Client: The target is a DUF5133 domain-containing protein.

Target sequence: MEHDGQLQLYAAVASRLKEAHTRVRALQVPEGVRMALTRKLLVITAAAKHDLAGAGRRLERFNADLDEGRFPEEDG

Starting minibinder: SRGLTPKEQRAKMKSLLKKLKKEGPKDKKLAKKIKKVFDAYKNGEISADEFAMKMVDLLIKNPNKFIFMQLLTVLKAVLSN

A model of the two together, with the target as the first chain:
Amino acid sequence: MEHDGQLQLYAAVASRLKEAHTRVRALQVPEGVRMALTRKLLVITAAAKHDLAGAGRRLERFNADLDEGRFPEEDG
Amino acid sequence: SRGLTPKEQRAKMKSLLKKLKKEGPKDKKLAKKIKKVFDAYKNGEISADEFAMKMVDLLIKNPNKFIFMQLLTVLKAVLSN
Repeated sequence: MEHDGQLQLYAAVASRLKEAHTRVRALQVPEGVRMALTRKLLVITAAAKHDLAGAGRRLERFNADLDEGRFPEEDG
Repeated sequence: SRGLTPKEQRAKMKSLLKKLKKEGPKDKKLAKKIKKVFDAYKNGEISADEFAMKMVDLLIKNPNKFIFMQLLTVLKAVLSN
């Protein structure tokens, strides 16, 4: 049986992903930048399918980039 | 192999929408809205970017974090393949 630690980690990452999507939606950035940020979050979600802890670390880096004002290019 | 075929992606999306519909009236309305956006994308009525944004808007309002993450995973698979 998958244990409470794995489920707790999954819930924490899911909660953090939801908060990140909400944050991105609220940003005052061009629509192309918002779409690029959304695609990055979807990539992190896909990574969680096989490496949940790694997805959590990538999400932390994503948030740090936002905190420091480092945004992706619009298409890439 | 590396990912889901388009048919498998559609089946997985339908299964998750059915689960949302069974979880209560609020989730049933959300599931209906998600299906409408998915059908619009499938029919070529909206772009992949429009589909992603509309889906995220609807999923943010989902109170179940595990369902939210599952739907985002399926969304990534649909948009990446």

Consultant: All structures and binding effects here are computed predictions, so experiments might show something different.

Client: In the first round, would a binder with valine in place of Lys65 bind less well than the start?

Consultant: No, it is predicted to bind better. Lys65, on binder helix 4, only grazes the target's Ala11, Ala14 and Ser15, whereas valine rests against both alanines. A compact nonpolar group probably suits their methyl groups, although binder Leu72 loses contact with target Thr45. This variant becomes the parent, the design that further substitutions build on.

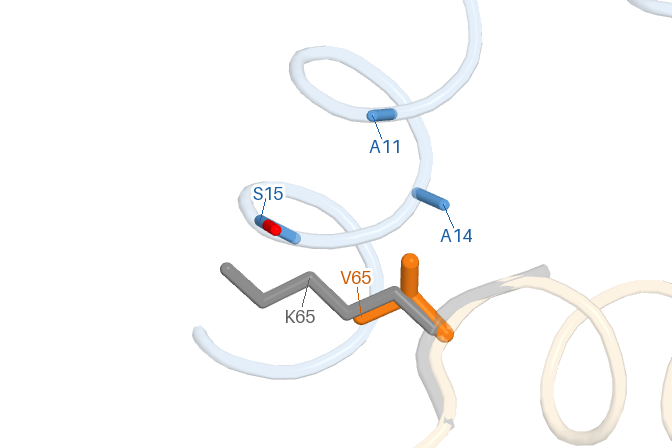
Valine in place of Lys65 near target Ala11, Ala14 and Ser15, with the old side chain gray, the new orange and the target blue. Dashes in these pictures mark polar contacts in a single prediction; the text counts only contacts that most of the models share.

Client: How about isoleucine in place of Met53 with leucine in place of Asp57: better, worse or a tie?

Consultant: Far worse, with no reliable bound arrangement predicted. In the parent, Met53 lies against the target's Arg25, Arg34, Met35 and Thr38, and Asp57 forms a salt bridge with that Arg25. Leucine cannot pair charges, which may matter, but either substitution could be responsible.

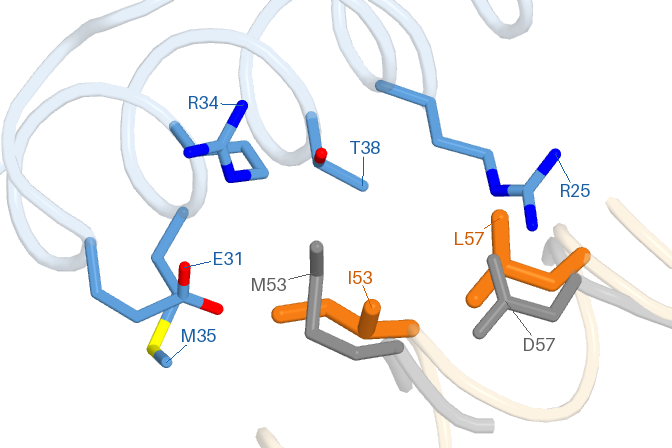
Isoleucine in place of Met53 and leucine in place of Asp57, near target Arg25, Arg34, Met35 and Thr38.

Client: Is binding lost with asparagine in place of Arg2?

Consultant: No, predicted binding is preserved. Neither residue makes lasting contact with the target from this loop, and the parent stays.

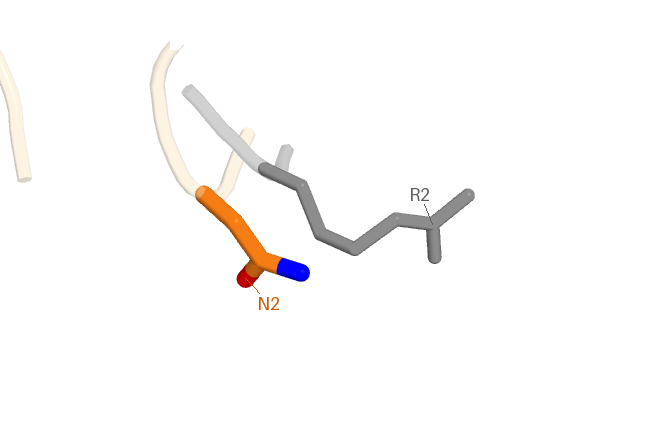
Asparagine in place of Arg2, with no target residue nearby.

Client: Is binding preserved with valine in place of Met69?

Consultant: No, it is predicted to fall sharply, leaving no convincing complex. Met69 reaches from helix 4 to the target's Tyr10, Ala14, Leu17 and Thr45. Short, branched valine probably cannot fill that space.

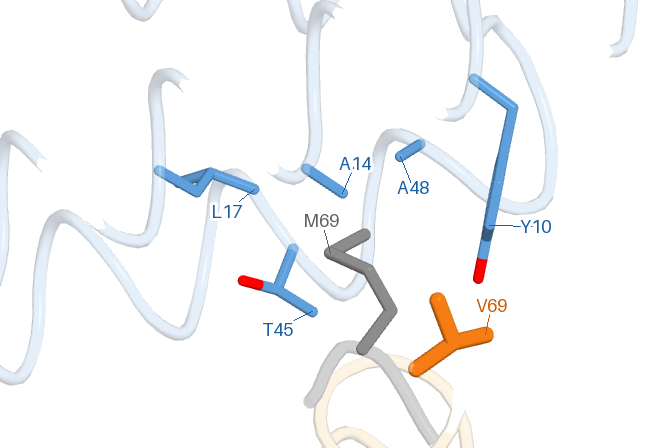
Valine in place of Met69, overlaid on the parent's pose beside target Tyr10, Ala14, Leu17 and Thr45.

Client: What would tryptophan in place of Met69 do to target engagement?

Consultant: Weaker engagement is expected. Tryptophan keeps the target's Tyr10 and Ala14 and adds Val13 and Ala48, but gives up Leu17 and Thr45. With both a smaller and a larger residue faring worse, the site seems to favor methionine's slim, flexible shape.

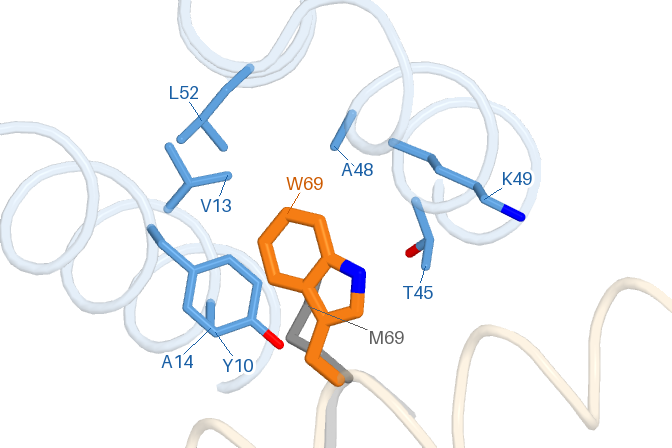
Tryptophan in place of Met69, near target Tyr10, Val13, Ala14 and Ala48.

Client: Would the variant with glutamate in place of Lys76 bind less well than the parent?

Consultant: No, it is modelled to bind better. On helix 4, lysine touches target Leu42 and Val43, while glutamate touches Leu42 and Ala46. Binder Leu72 also regains target Thr45. The helix may sit more snugly, though these shifts don't establish the cause. Glu76 is carried forward.

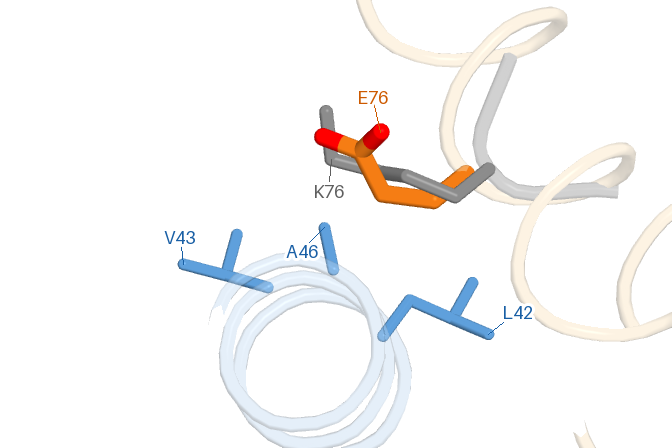
Glutamate in place of Lys76, near target Leu42, Val43 and Ala46.

Client: Is methionine in place of Ala52 better, worse or a tie?

Consultant: Better, by prediction. Alanine on helix 3 scarcely reaches the target's Met35, whereas methionine nestles against Met35, Thr38, Arg39 and Leu42. Filling that space apparently outweighs the loss of binder Leu75's contact with Leu42. Elsewhere, binder Val65 shifts from target Ala14 to Ser15, and binder Thr73 meets target Lys49. Met52 joins the parent.

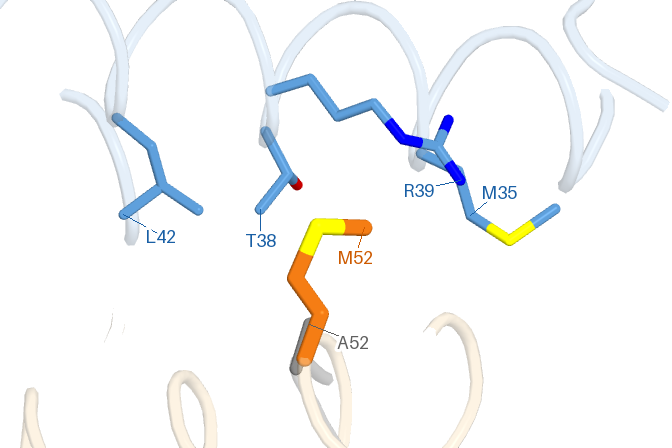
Methionine in place of Ala52, near target Met35, Thr38, Arg39 and Leu42.

Client: Is binding lost with isoleucine in place of Asn62 and methionine in place of Phe66?

Consultant: No, a gain is predicted, and both enter the parent. Loop position 62 keeps its backbone hydrogen bond to target Lys18. On helix 4, Met66 retains the target's Tyr10 and Ala11 but not Leu7. These contacts don't explain the gain, and neither substitution can be credited alone.

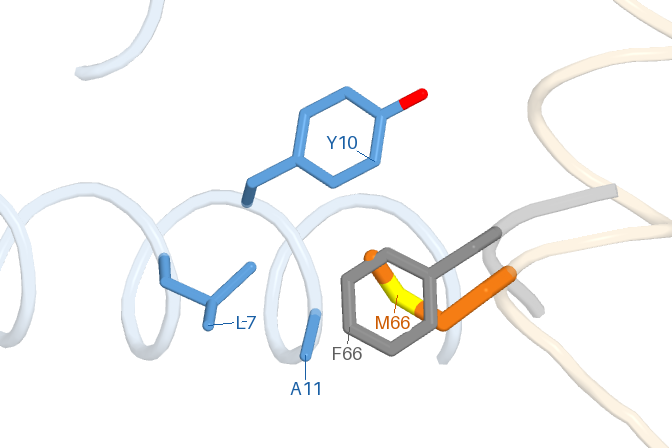
Methionine in place of Phe66, near target Leu7, Tyr10 and Ala11.

Client: Is binding preserved with glutamate in place of Thr73 and alanine in place of Glu76?

Consultant: Yes, it is predicted to be essentially preserved. Glu73 leaves target Lys49 and hydrogen-bonds to target Tyr10. Ala76 keeps target Leu42 but loses Ala46 and the salt bridge that Glu76 makes with Lys49 in this parent. Binder Leu75 regains Leu42. Gains and losses may cancel, and the parent is unchanged.

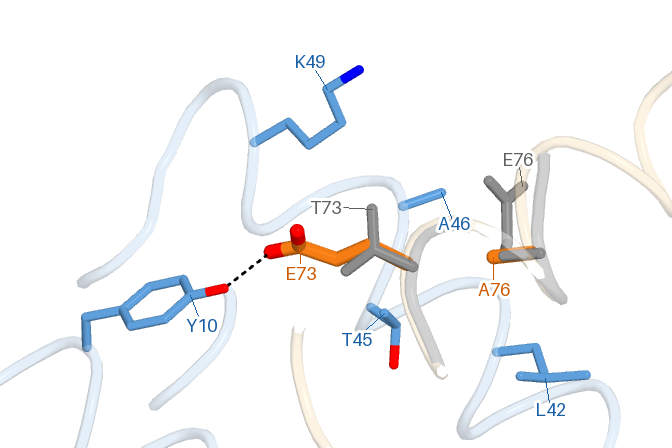
Glutamate in place of Thr73 and alanine in place of Glu76, near target Tyr10, Leu42, Ala46 and Lys49.

Client: What follows for engagement with glutamine in place of Glu76?

Consultant: No change is expected. Glutamine covers the same target Leu42 and Ala46, and a hydrogen bond to Lys49 replaces the salt bridge. The negative charge looks dispensable, though Glu76 stays.

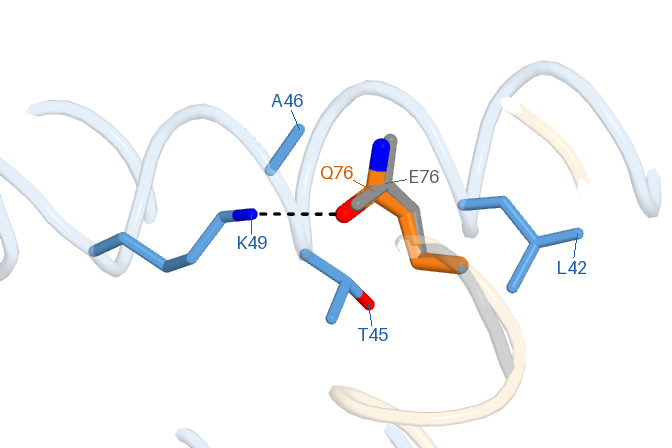
Glutamine in place of Glu76, near target Leu42, Ala46 and Lys49.

Client: Would phenylalanine in place of Leu71 make the design bind less well?

Consultant: No, it is predicted to bind about as well. Although on helix 4, neither side chain steadily engages the target. Binder Thr73 loses target Lys49 at no evident cost, and Leu71 is retained.

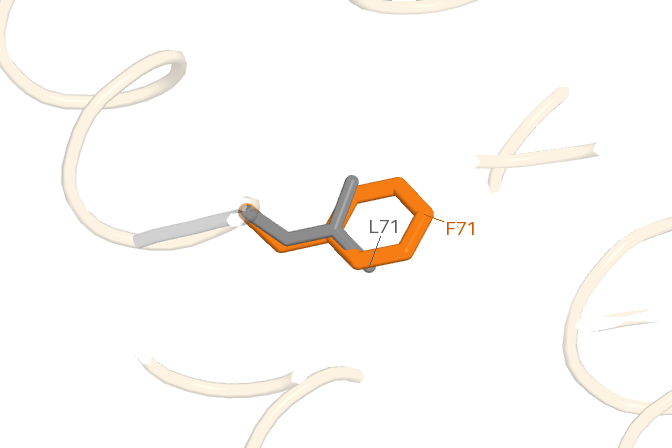
Phenylalanine in place of Leu71, with no target residue nearby.

Client: Call alanine in place of Met53: better, worse or a tie?

Consultant: A predicted tie, so the parent stands. Alanine keeps the target's Met35 but loses Arg34, Thr38 and Arg25, including a backbone hydrogen bond to the latter. A residue can evidently touch a broad surface without being essential.

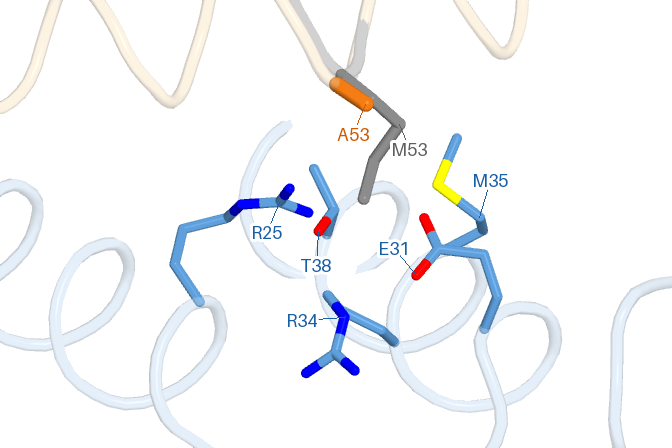
Alanine in place of Met53, near target Arg25, Arg34, Met35 and Thr38.

Client: Is binding lost with glutamate in place of Ile62?

Consultant: Yes, predicted binding declines. The backbone bond to target Lys18 survives, while binder Met53 and Thr73 stop resting against target Arg25 and Lys49, respectively. Similar losses are tolerated in other rounds, so the cause is unclear.

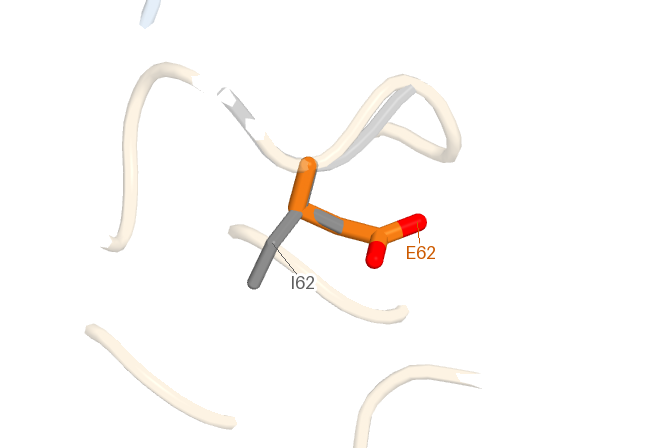
Glutamate in place of Ile62, with no target residue close enough to draw.

Client: Is binding preserved on returning to lysine in place of Glu76?

Consultant: Yes, computed binding is essentially the same. Lysine loses the salt bridge to target Lys49, keeps Leu42 and Ala46, and adds Val43, while binder Met69 gains target Thr45. Glutamate stays, but its earlier advantage seems to depend on the surrounding design.

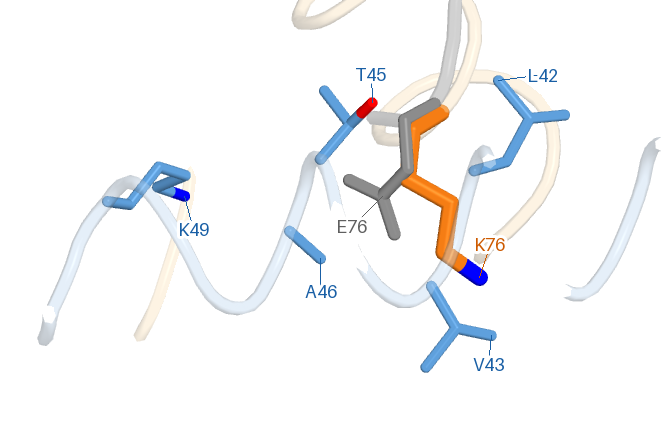
Lysine in place of Glu76, near target Leu42, Val43, Ala46 and Lys49.

Client: How would histidine in place of Ile60 affect engagement?

Consultant: The prediction is no real change. Both residues touch the target's His21 and Thr22 from helix 3. Histidine also reaches Arg25, hydrogen-bonds to Thr22 and makes a backbone bond with Lys18. Binder Met53 loses its hold on Arg25, however, perhaps offsetting the gains. The parent keeps Ile60.

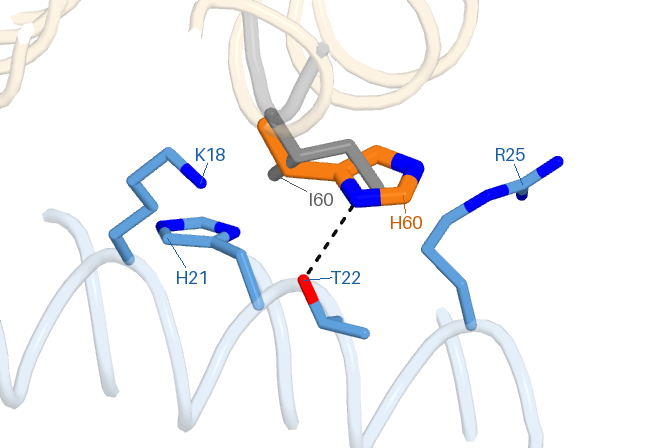
Histidine in place of Ile60, near target Lys18, His21, Thr22 and Arg25.

Client: Would the variant with leucine in place of Ile34 and isoleucine in place of Val56 bind less well?

Consultant: No, about as well, according to the prediction. Position 34, on helix 2, has no lasting target contact, and position 56, on helix 3, meets target His21 either way. Neither conservative substitution is adopted.

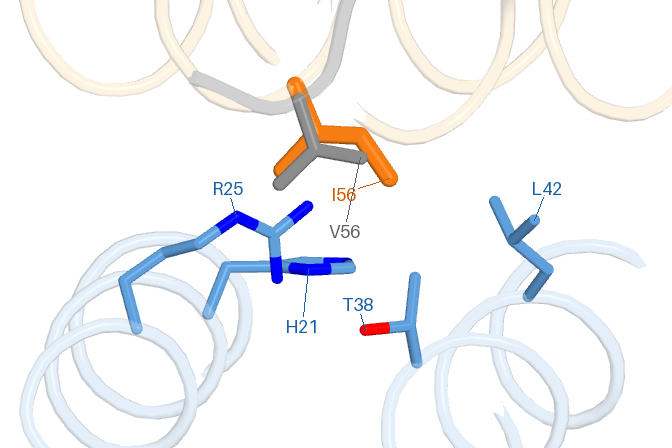
Isoleucine in place of Val56, near target His21, Arg25, Thr38 and Leu42.

Client: Better, worse or a tie for arginine in place of Leu75 with isoleucine in place of Glu76?

Consultant: It is predicted to be worse. Leu75 brushes target Leu42, whereas arginine finds no steady partner. Ile76 keeps Leu42 and adds target Thr45, but loses Ala46 and the Lys49 salt bridge. Binder Leu72 also loses target Leu17 and His21, suggesting that helix 4 sits less well. Neither substitution can be blamed alone.

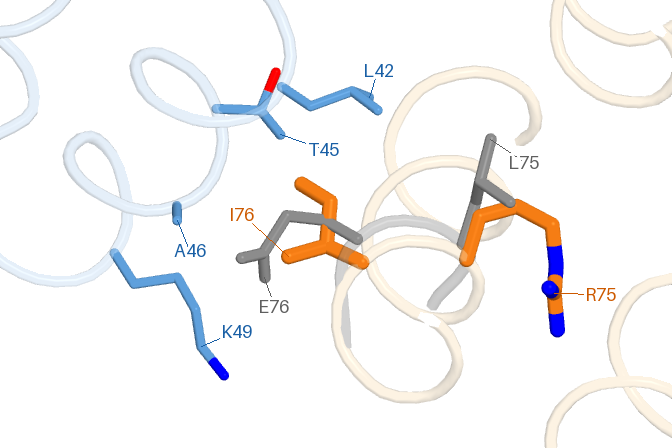
Arginine in place of Leu75 and isoleucine in place of Glu76, near target Leu42, Thr45, Ala46 and Lys49.

Client: Is binding lost with tyrosine in place of Ile62?

Consultant: Yes, modelled binding declines. The backbone bond to target Lys18 remains, so the contacts offer no explanation. This loop may accommodate isoleucine better than a charged or bulky aromatic residue.

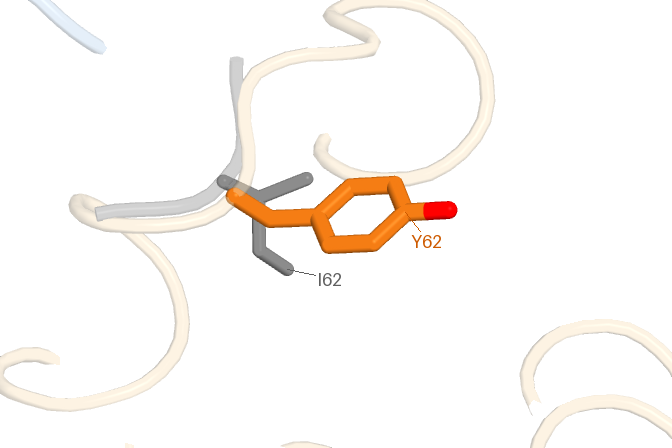
Tyrosine in place of Ile62, with no target residue close enough to draw.

Client: Which design ranks highest overall?

Consultant: The one carrying Met52, Ile62, Val65, Met66 and Glu76. It is predicted to bind far better than the start, with a confidently modelled interface.

Its sequence: SRGLTPKEQRAKMKSLLKKLKKEGPKDKKLAKKIKKVFDAYKNGEISADEFMMKMVDLLIKIPNVMIFMQLLTVLEAVLSN

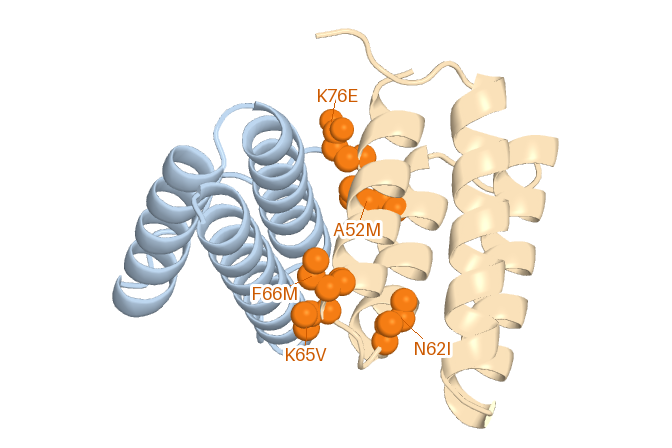
The whole complex, with the target pale blue, the binder pale orange and side chains that differ from the start as orange spheres.

Client: What does this target want from a binder?

Consultant: The predictions favor well-fitted nonpolar side chains on helices 3 and 4: a long one at 52 against target Met35 and Leu42, a compact one at 65 near target Ala11 and Ser15, and flexible methionine at 69 against target Tyr10, Ala14 and Leu17. Binder Ile62 and Met66 are favored as a pair.

In the modelled interface, binder Phe68 and Leu72 add nonpolar contact, while Asp49 and Asp57 pair with the target's Arg39 and Arg25, though none of these is varied alone. Binder position 76 accepts glutamate, glutamine or lysine, 53 tolerates alanine and 60 tolerates histidine.

The predictions disfavor valine or tryptophan at 69, glutamate or tyrosine at 62, and the binder combinations of Ile53 with Leu57 and Arg75 with Ile76.